# Reading the interface between a minibinder and a Clp N-terminal domain protein

Our target was a Clp protease N-terminal domain-containing protein from Nocardia, possibly just one domain of it: MSERDESTTTITPWVTVSLEKILLAAAEFANEHAYNYLAEEHLLAAVLADPRSFLAWVWPKGEALTLEQLRQVVLDNLPPVQAATVGTDNPVTVTTVRTGPVADELARNS

We started from this 63-residue minibinder: SKKRIRIVRVLPADGEGGPPPMRLEIIIEQNVDEDSPEQVRGVRLLVRILRLMGLDAEVEDVS

Modelled complex:
Amino acid sequence: MSERDESTTTITPWVTVSLEKILLAAAEFANEHAYNYLAEEHLLAAVLADPRSFLAWVWPKGEALTLEQLRQVVLDNLPPVQAATVGTDNPVTVTTVRTGPVADELARNS
Amino acid sequence: SKKRIRIVRVLPADGEGGPPPMRLEIIIEQNVDEDSPEQVRGVRLLVRILRLMGLDAEVEDVS
């Protein structure tokens, strides 16, 4: 029944995948609320909503403030949407570009 | 003004002695009202957070 323990996984993999997903989620949040820009508050809103984020992983258990409560503070204090930006077709865009010999090989074989 | 944040990641190659790792760029394009202190600060803090996480983040004026 016993099984050799595997080495623990490092935190490095979460940074790569989570970063892309969190930035896309933050941009989606900003665009849905007509902000036309991506700022700290939009990143925070996305991170605090993601239970698999780095912050959710490391948040101390002894803190009186929960991540859910912190997210509500962020949402309650978002800057007002400027009327001048509403109706412009100029949303936040997030684009991922992959380059290098591996990326070139994948593009050729697709 | 239109700003571009370019975040560069070099993804590790699998195994030893293999081909060079893939380079990943994440490009954020947005419009910042330079007359809004809240927007300028929020965007500046976003870039600062990315850099504090050890990411290579550069900001460019596009227009």
């Amino acid at each position: 029944m016993s099984e050799r323990d595997e080495s623990t996984t490092t935190i490095t993999p979460w940074v790569t995948v989570s970063l892309e997903k969190i930035l896309l989620a933050a941009a989606e949040f900003a665009n849905e609320h007509a902000y036309n820009y991506l700022a700290e508050e939009h990143l925070l809103a996305a991170v605090l909503a993601d239970p698999r984020s780095f912050l959710a992983w490391v948040w101390p258990k002894g803190e009186a403030l929960t991540l859910e409560q912190l997210r509500q503070v962020v949402l309650d204090n978002l800057p007002p949407v400027q009327a001048a930006t509403v109706g412009t077709d100029n949303p936040v865009t997030v684009t991922t570009v992959r380059t290098g010999p591996v990326a070139d090989e994948l593009a050729r074989n697709s | 003004s239109k700003k571009r944040i370019r975040i560069v990641r070099v993804l590790p190659a699998d195994g030893e002695g293999g081909p060079p790792p893939m380079r990943l760029e994440i490009i954020i394009e947005q419009n910042v009202d330079e007359d809004s202190p809240e927007q300028v600060r929020g965007v500046r803090l976003l870039v600062r957070i990315l850099r504090l996480m050890g990411l290579d983040a550069e900001v460019e004026d596009v227009s």

First, the site. The binder's second strand paired, backbone to backbone, with target strand T93–T99, resting side chains on target L19, L23 and L38. Its helix lay against target Y37–L43.

Nothing here was tested at the bench: structures and binding effects alike are a model's predictions. In each round, a script mutated the best design so far, which I'll call the reference. Residues belong to the binder unless I assign them to the target.

## 1. R23→K, Q30→Y, E38→F

R23 paired with target T99, and E38 grazed target P79 and P80. Q30 nestled among target Y37, L38 and V92, hydrogen-bonding to that leucine's backbone. By the model, the variant was far less likely to bind. It had no reliable pose; perhaps tyrosine was too bulky for glutamine's niche.

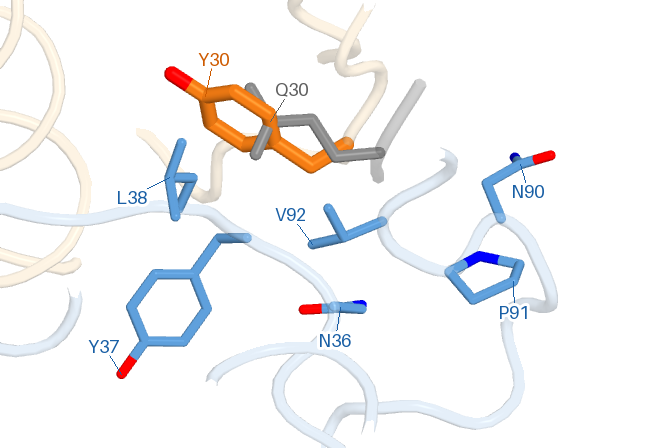
Q30→Y near target Y37, L38 and V92, with the old side chain gray, the new one orange and target residues blue. These views use one predicted model apiece and draw its polar contacts as dashes; the text goes by what most predictions agree on, which may be fewer bonds.

## 2. L24→P, I27→Y

L24 leaned on target T96 and R98, while I27 paired with target T95. Predicted binding was much weaker, and the binder could not be placed with confidence. I suspect proline, which lacks an amide hydrogen and tends to disrupt the middle of a strand.

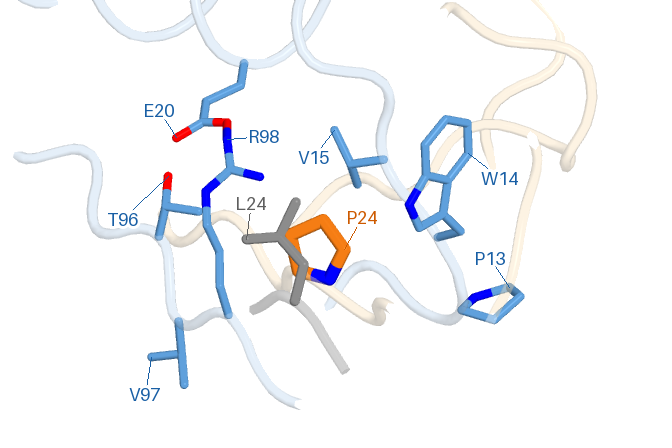
L24→P near target T96, V97 and R98.

## 3. R9→D, V43→L

R9 brushed target V15 and T16, and V43 brushed target Y37–A39. This pair came out far behind in the prediction, with no dependable pose. Such light contacts don't explain so large a loss.

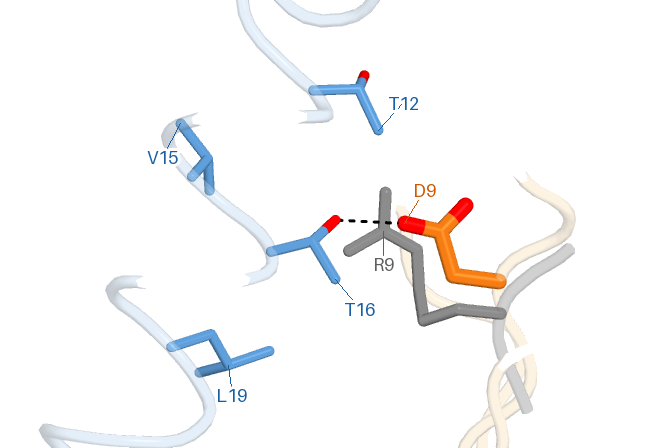
R9→D near target V15 and T16.

## 4. R9→Q, M22→F, I27→L

Next came R9 and I27 again, beside target T16 and T95 respectively, plus M22, which rested on target R98 and A103. The variant was predicted to bind more weakly. Q9 hydrogen-bonded to target T16, F22 added target V102 and L106, and L27 kept its pairing, but L55 left target L19. Notice that new contacts did not guarantee a gain.

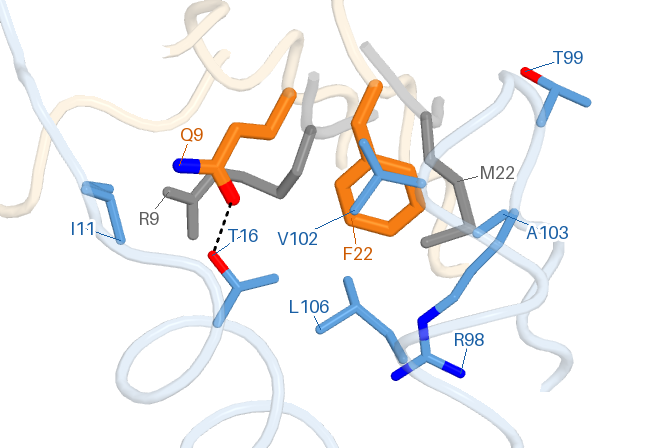
M22→F and R9→Q with target T16, R98, V102 and L106.

## 5. I28→M, L46→R

I28 sat on target L23 and L38, and L46 on target L38, A39 and L43. The modelled interface deteriorated sharply, leaving the pose uncertain. Burying arginine's charge in that greasy patch is the likelier cause, though methionine may have contributed.

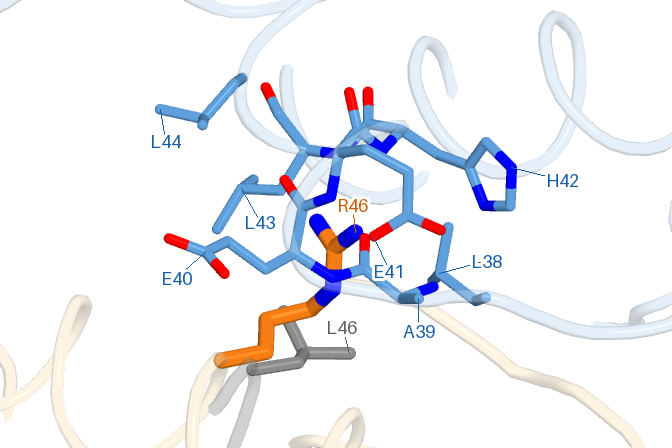
L46→R, laid onto the reference pose, near target L38, A39 and L43.

## 6. R9→T, G42→Y

R9 skimmed target V15 and T16, while G42 made a backbone hydrogen bond with target E40. Predicted binding was weaker, and no trustworthy pose emerged. Glycine lets backbones approach closely, so there may have been no room for a ring.

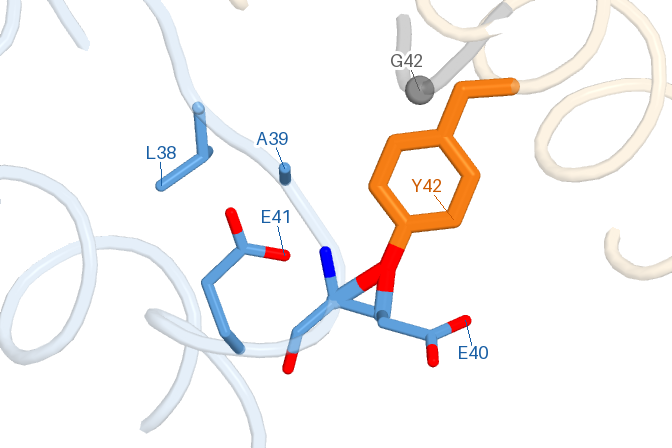
G42→Y near target A39, E40 and E41.

## 7. I26→H, G42→N

I26 lay against target L19, E20 and L23, and G42 against target E40. The model made this variant far less likely to bind and could not settle its position. Polar histidine probably suited the leucines poorly, and asparagine, like tyrosine, may have crowded the glycine site.

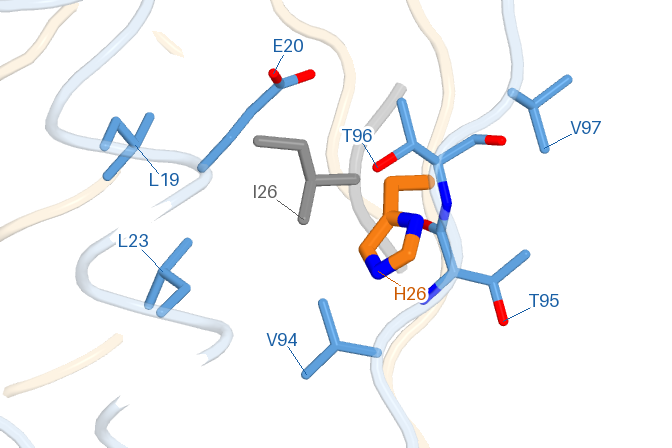
I26→H, laid onto the reference pose, near target L19, E20 and L23.

## 8. E29→H, V43→E

E29 paired with target T93, and V43 lightly touched target Y37–A39. The variant fell far behind in the prediction, without a convincing pose. One possibility is that position 43 was too confined for either glutamate or the earlier leucine.

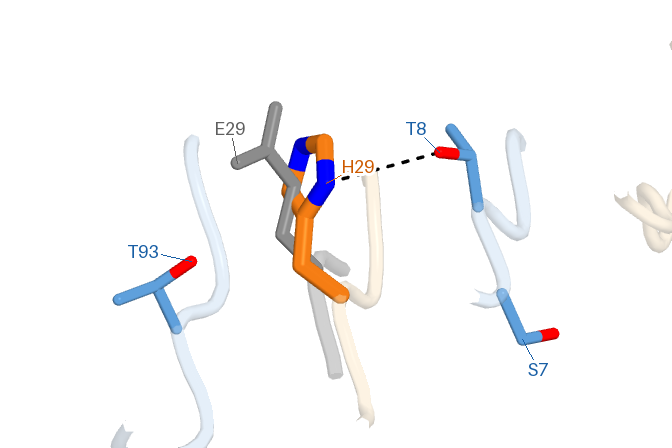
E29→H with target S7, T8 and T93.

## 9. L24→V, S36→D

L24 contacted target T96 and R98; S36, in a loop, had no lasting partner. This design was predicted to bind more tightly and became the reference. V24 met target T16 and R98, and D36 hydrogen-bonded to target Q82. Either that bond or valine's preference for strands could have helped.

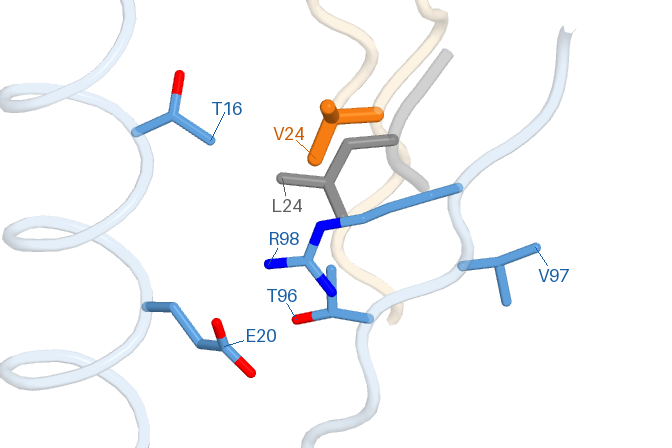
L24→V near target T16, T96 and R98.

## 10. R9→Q, L45→A

R9 just reached target T16, and L45 rested on target E40. The modelled interface improved, so both mutations were carried forward. Q9 hydrogen-bonded to the backbone at target T12 and T16 and to the latter's side chain. A45 still touched target E40, though Q30 lost its packing against target L38. Glutamine's amide plausibly suited the threonines, but it also appeared in round 4, so I can't credit it alone.

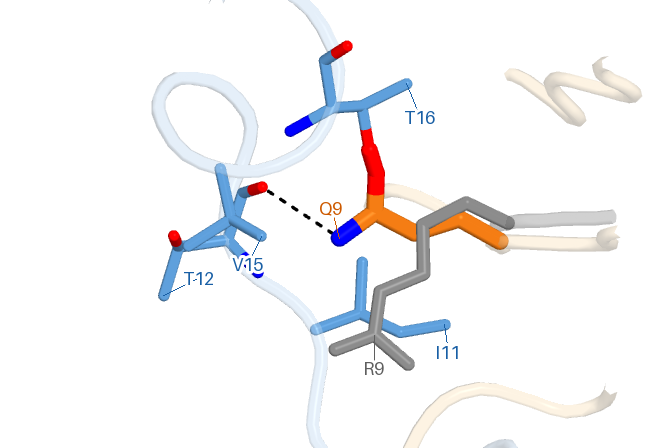
R9→Q near target I11, T12 and T16.

## 11. P21→I, V24→E

P21 grazed target T99 and G100, while V24 touched target T16 and R98. Predicted binding was about the same, and the reference stayed. I21 gained packing and a backbone hydrogen bond with target V102. E24 formed a salt bridge with target R98 but approached the like charge of target E20, and Q9 lost a bond to target T16. Gains and costs may have cancelled.

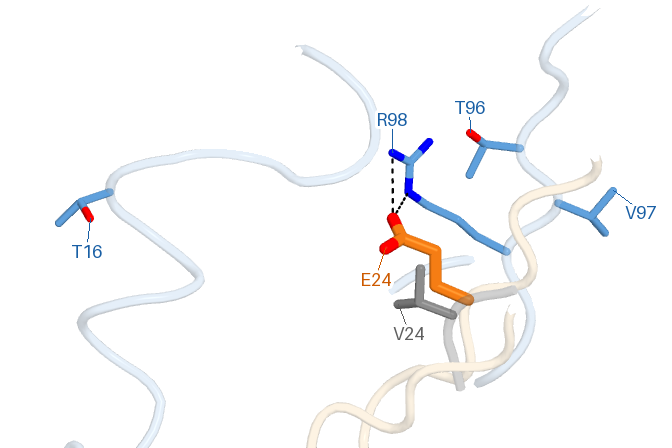
V24→E near target T16, T96 and R98.

## 12. M22→H, R41→Q, I49→A

M22 lay on target R98 and A103, R41 formed salt bridges with target E40 and E41, and I49 leaned on target E40. The variant came out behind in the prediction. H22 and A49 made only glancing contact, and Q41 made no steady one. Extra packing by Q30 and L46 apparently couldn't compensate.

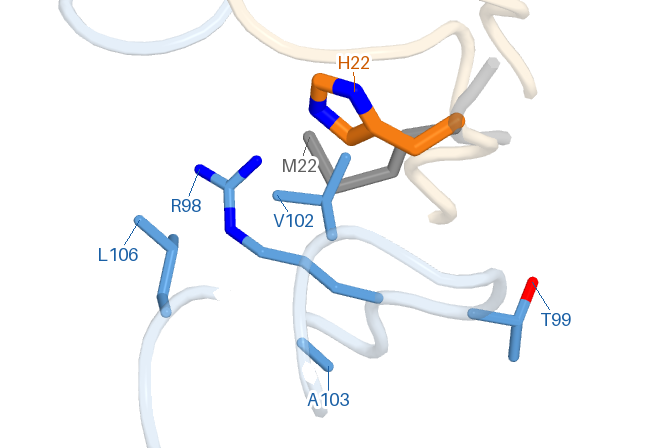
M22→H near target R98, V102 and A103.

## 13. P12→R, P21→I, E29→D

P12 had no regular partner, P21 skimmed target T99 and G100, and E29 paired with target T93. Predicted binding was stronger, and all three mutations entered the reference. R12 remained unengaged, D29 kept the pairing, and I21 again gripped target V102 through backbone and side chain. Replacing proline probably extended the strand pairing, although no variant tested that alone.

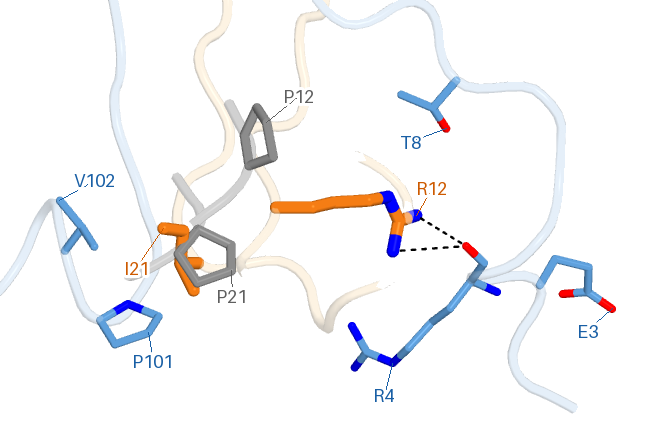
P21→I and P12→R with target E3, R4, P101 and V102.

## 14. V24→E, I27→F

V24 now rested on target R98, and I27 paired with target T95. The prediction came out roughly level, so neither mutation was kept. E24 again sat between attractive target R98 and repulsive target E20. F27 added packing on target V97, perhaps offset as I7 left target L19 and I26 left target T16.

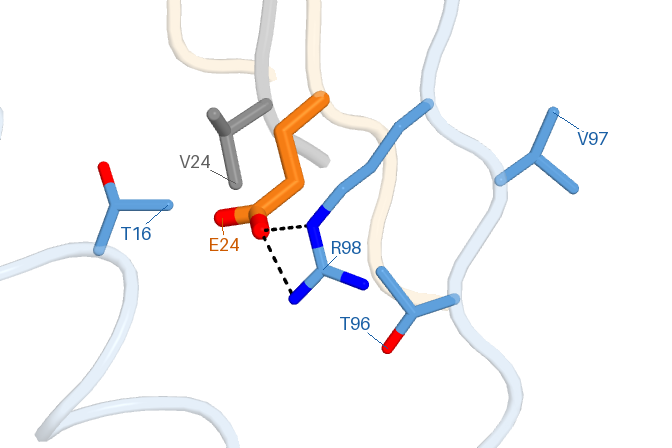
V24→E beside target T16, V97 and R98.

## 15. I27→F, I49→L

I27 held the backbone of target T95, and I49 touched target E40. Predicted binding hardly changed, and the reference stood. F27 reached target V97 again, but L49 merely brushed target L43, R41 lost its bridge to target E40, and the same I7 and I26 contacts disappeared. It looked like an even trade.

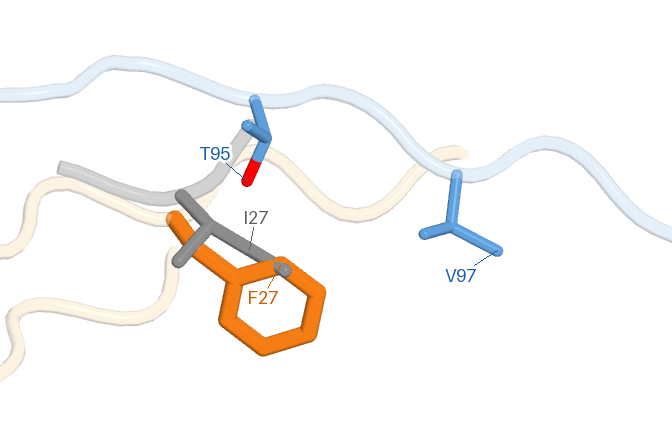
I27→F near target T95 and V97.

## 16. V24→G, D29→T

V24 lay against target R98, and D29 paired with target T93. By the model, this variant was less likely to bind. T29 preserved the pairing, whereas G24 scarcely reached target V97 and R98. Glycine probably cost packing and loosened the strand.

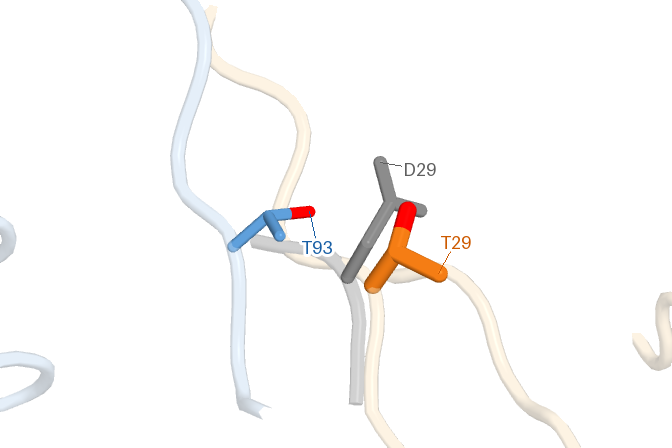
D29→T beside target T93.

## 17. I21→P, D29→E

These reversions changed I21, which held target V102, and D29, paired with target T93. Predicted binding was weaker, despite new hydrogen bonds from D33 and D36 to target Q82. E29 kept its pairing, but P21 lost target V102. Since R12 remained, round 13's gain likely depended on position 21 or 29, and the contacts point toward 21.

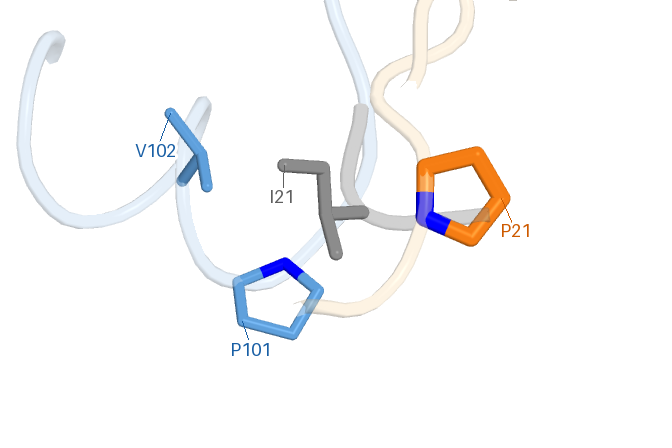
I21→P near target P101 and V102.

## 18. E16→K, P19→I

Both residues sat in a loop, E16 brushing target T9 and T10 and P19 without a steady partner. The variant was predicted to bind about as tightly, and the reference was retained. Neither replacement engaged the target consistently, suggesting these positions contributed little.

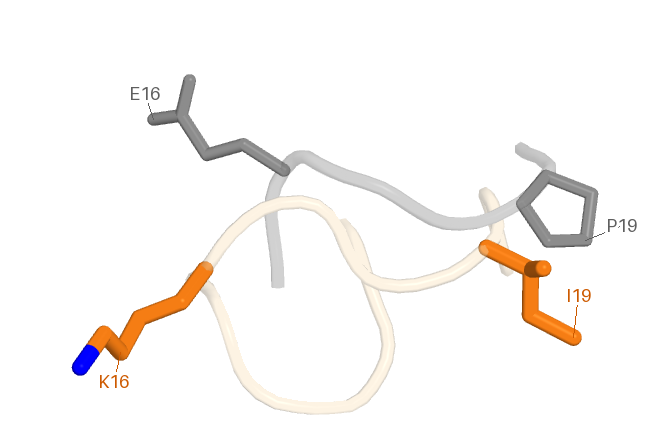
E16→K and P19→I, with the old binder laid onto the new pose and no target residue close enough to draw.

## What this target wants

The best design was the one from round 13: SKKRIRIVQVLRADGEGGPPIMRVEIIIDQNVDEDDPEQVRGVRALVRILRLMGLDAEVEDVS

It carried R9→Q, P12→R, P21→I, L24→V, E29→D, S36→D and L45→A. Its interface was confidently modelled, and it came out far ahead of the start in the prediction.

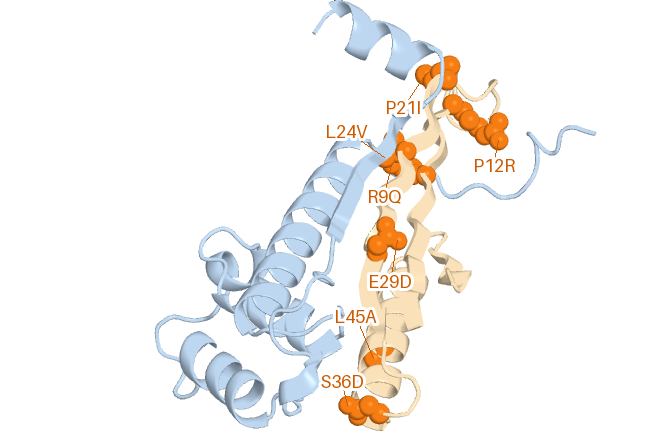
The final complex, target pale blue and binder pale orange, with side chains that differ from the start as orange spheres.

So what should you take home? Mutations always came in groups, so lessons about single positions are inferences. Above all, the predictions favor an intact strand pairing through positions 23, 25, 27 and 29 with target T99, V97, T95 and T93, extended by N31 to target N36 and by I21 to target V102.

They favor hydrophobic side chains at 7, 26, 28 and 46 over the target's leucines, with methionine at 22 and valine at 24 against target R98. Around that core, they favor hydrogen-bonding glutamines at 9 and 30, arginine at 41 facing target E40 and E41, glycine at 42, compact valine at 43 and a sizeable aliphatic residue at 49.

They argue against proline at 21, proline or glycine at 24, polar or charged groups in the hydrophobic patch, and extra bulk at 30, 42 or 43.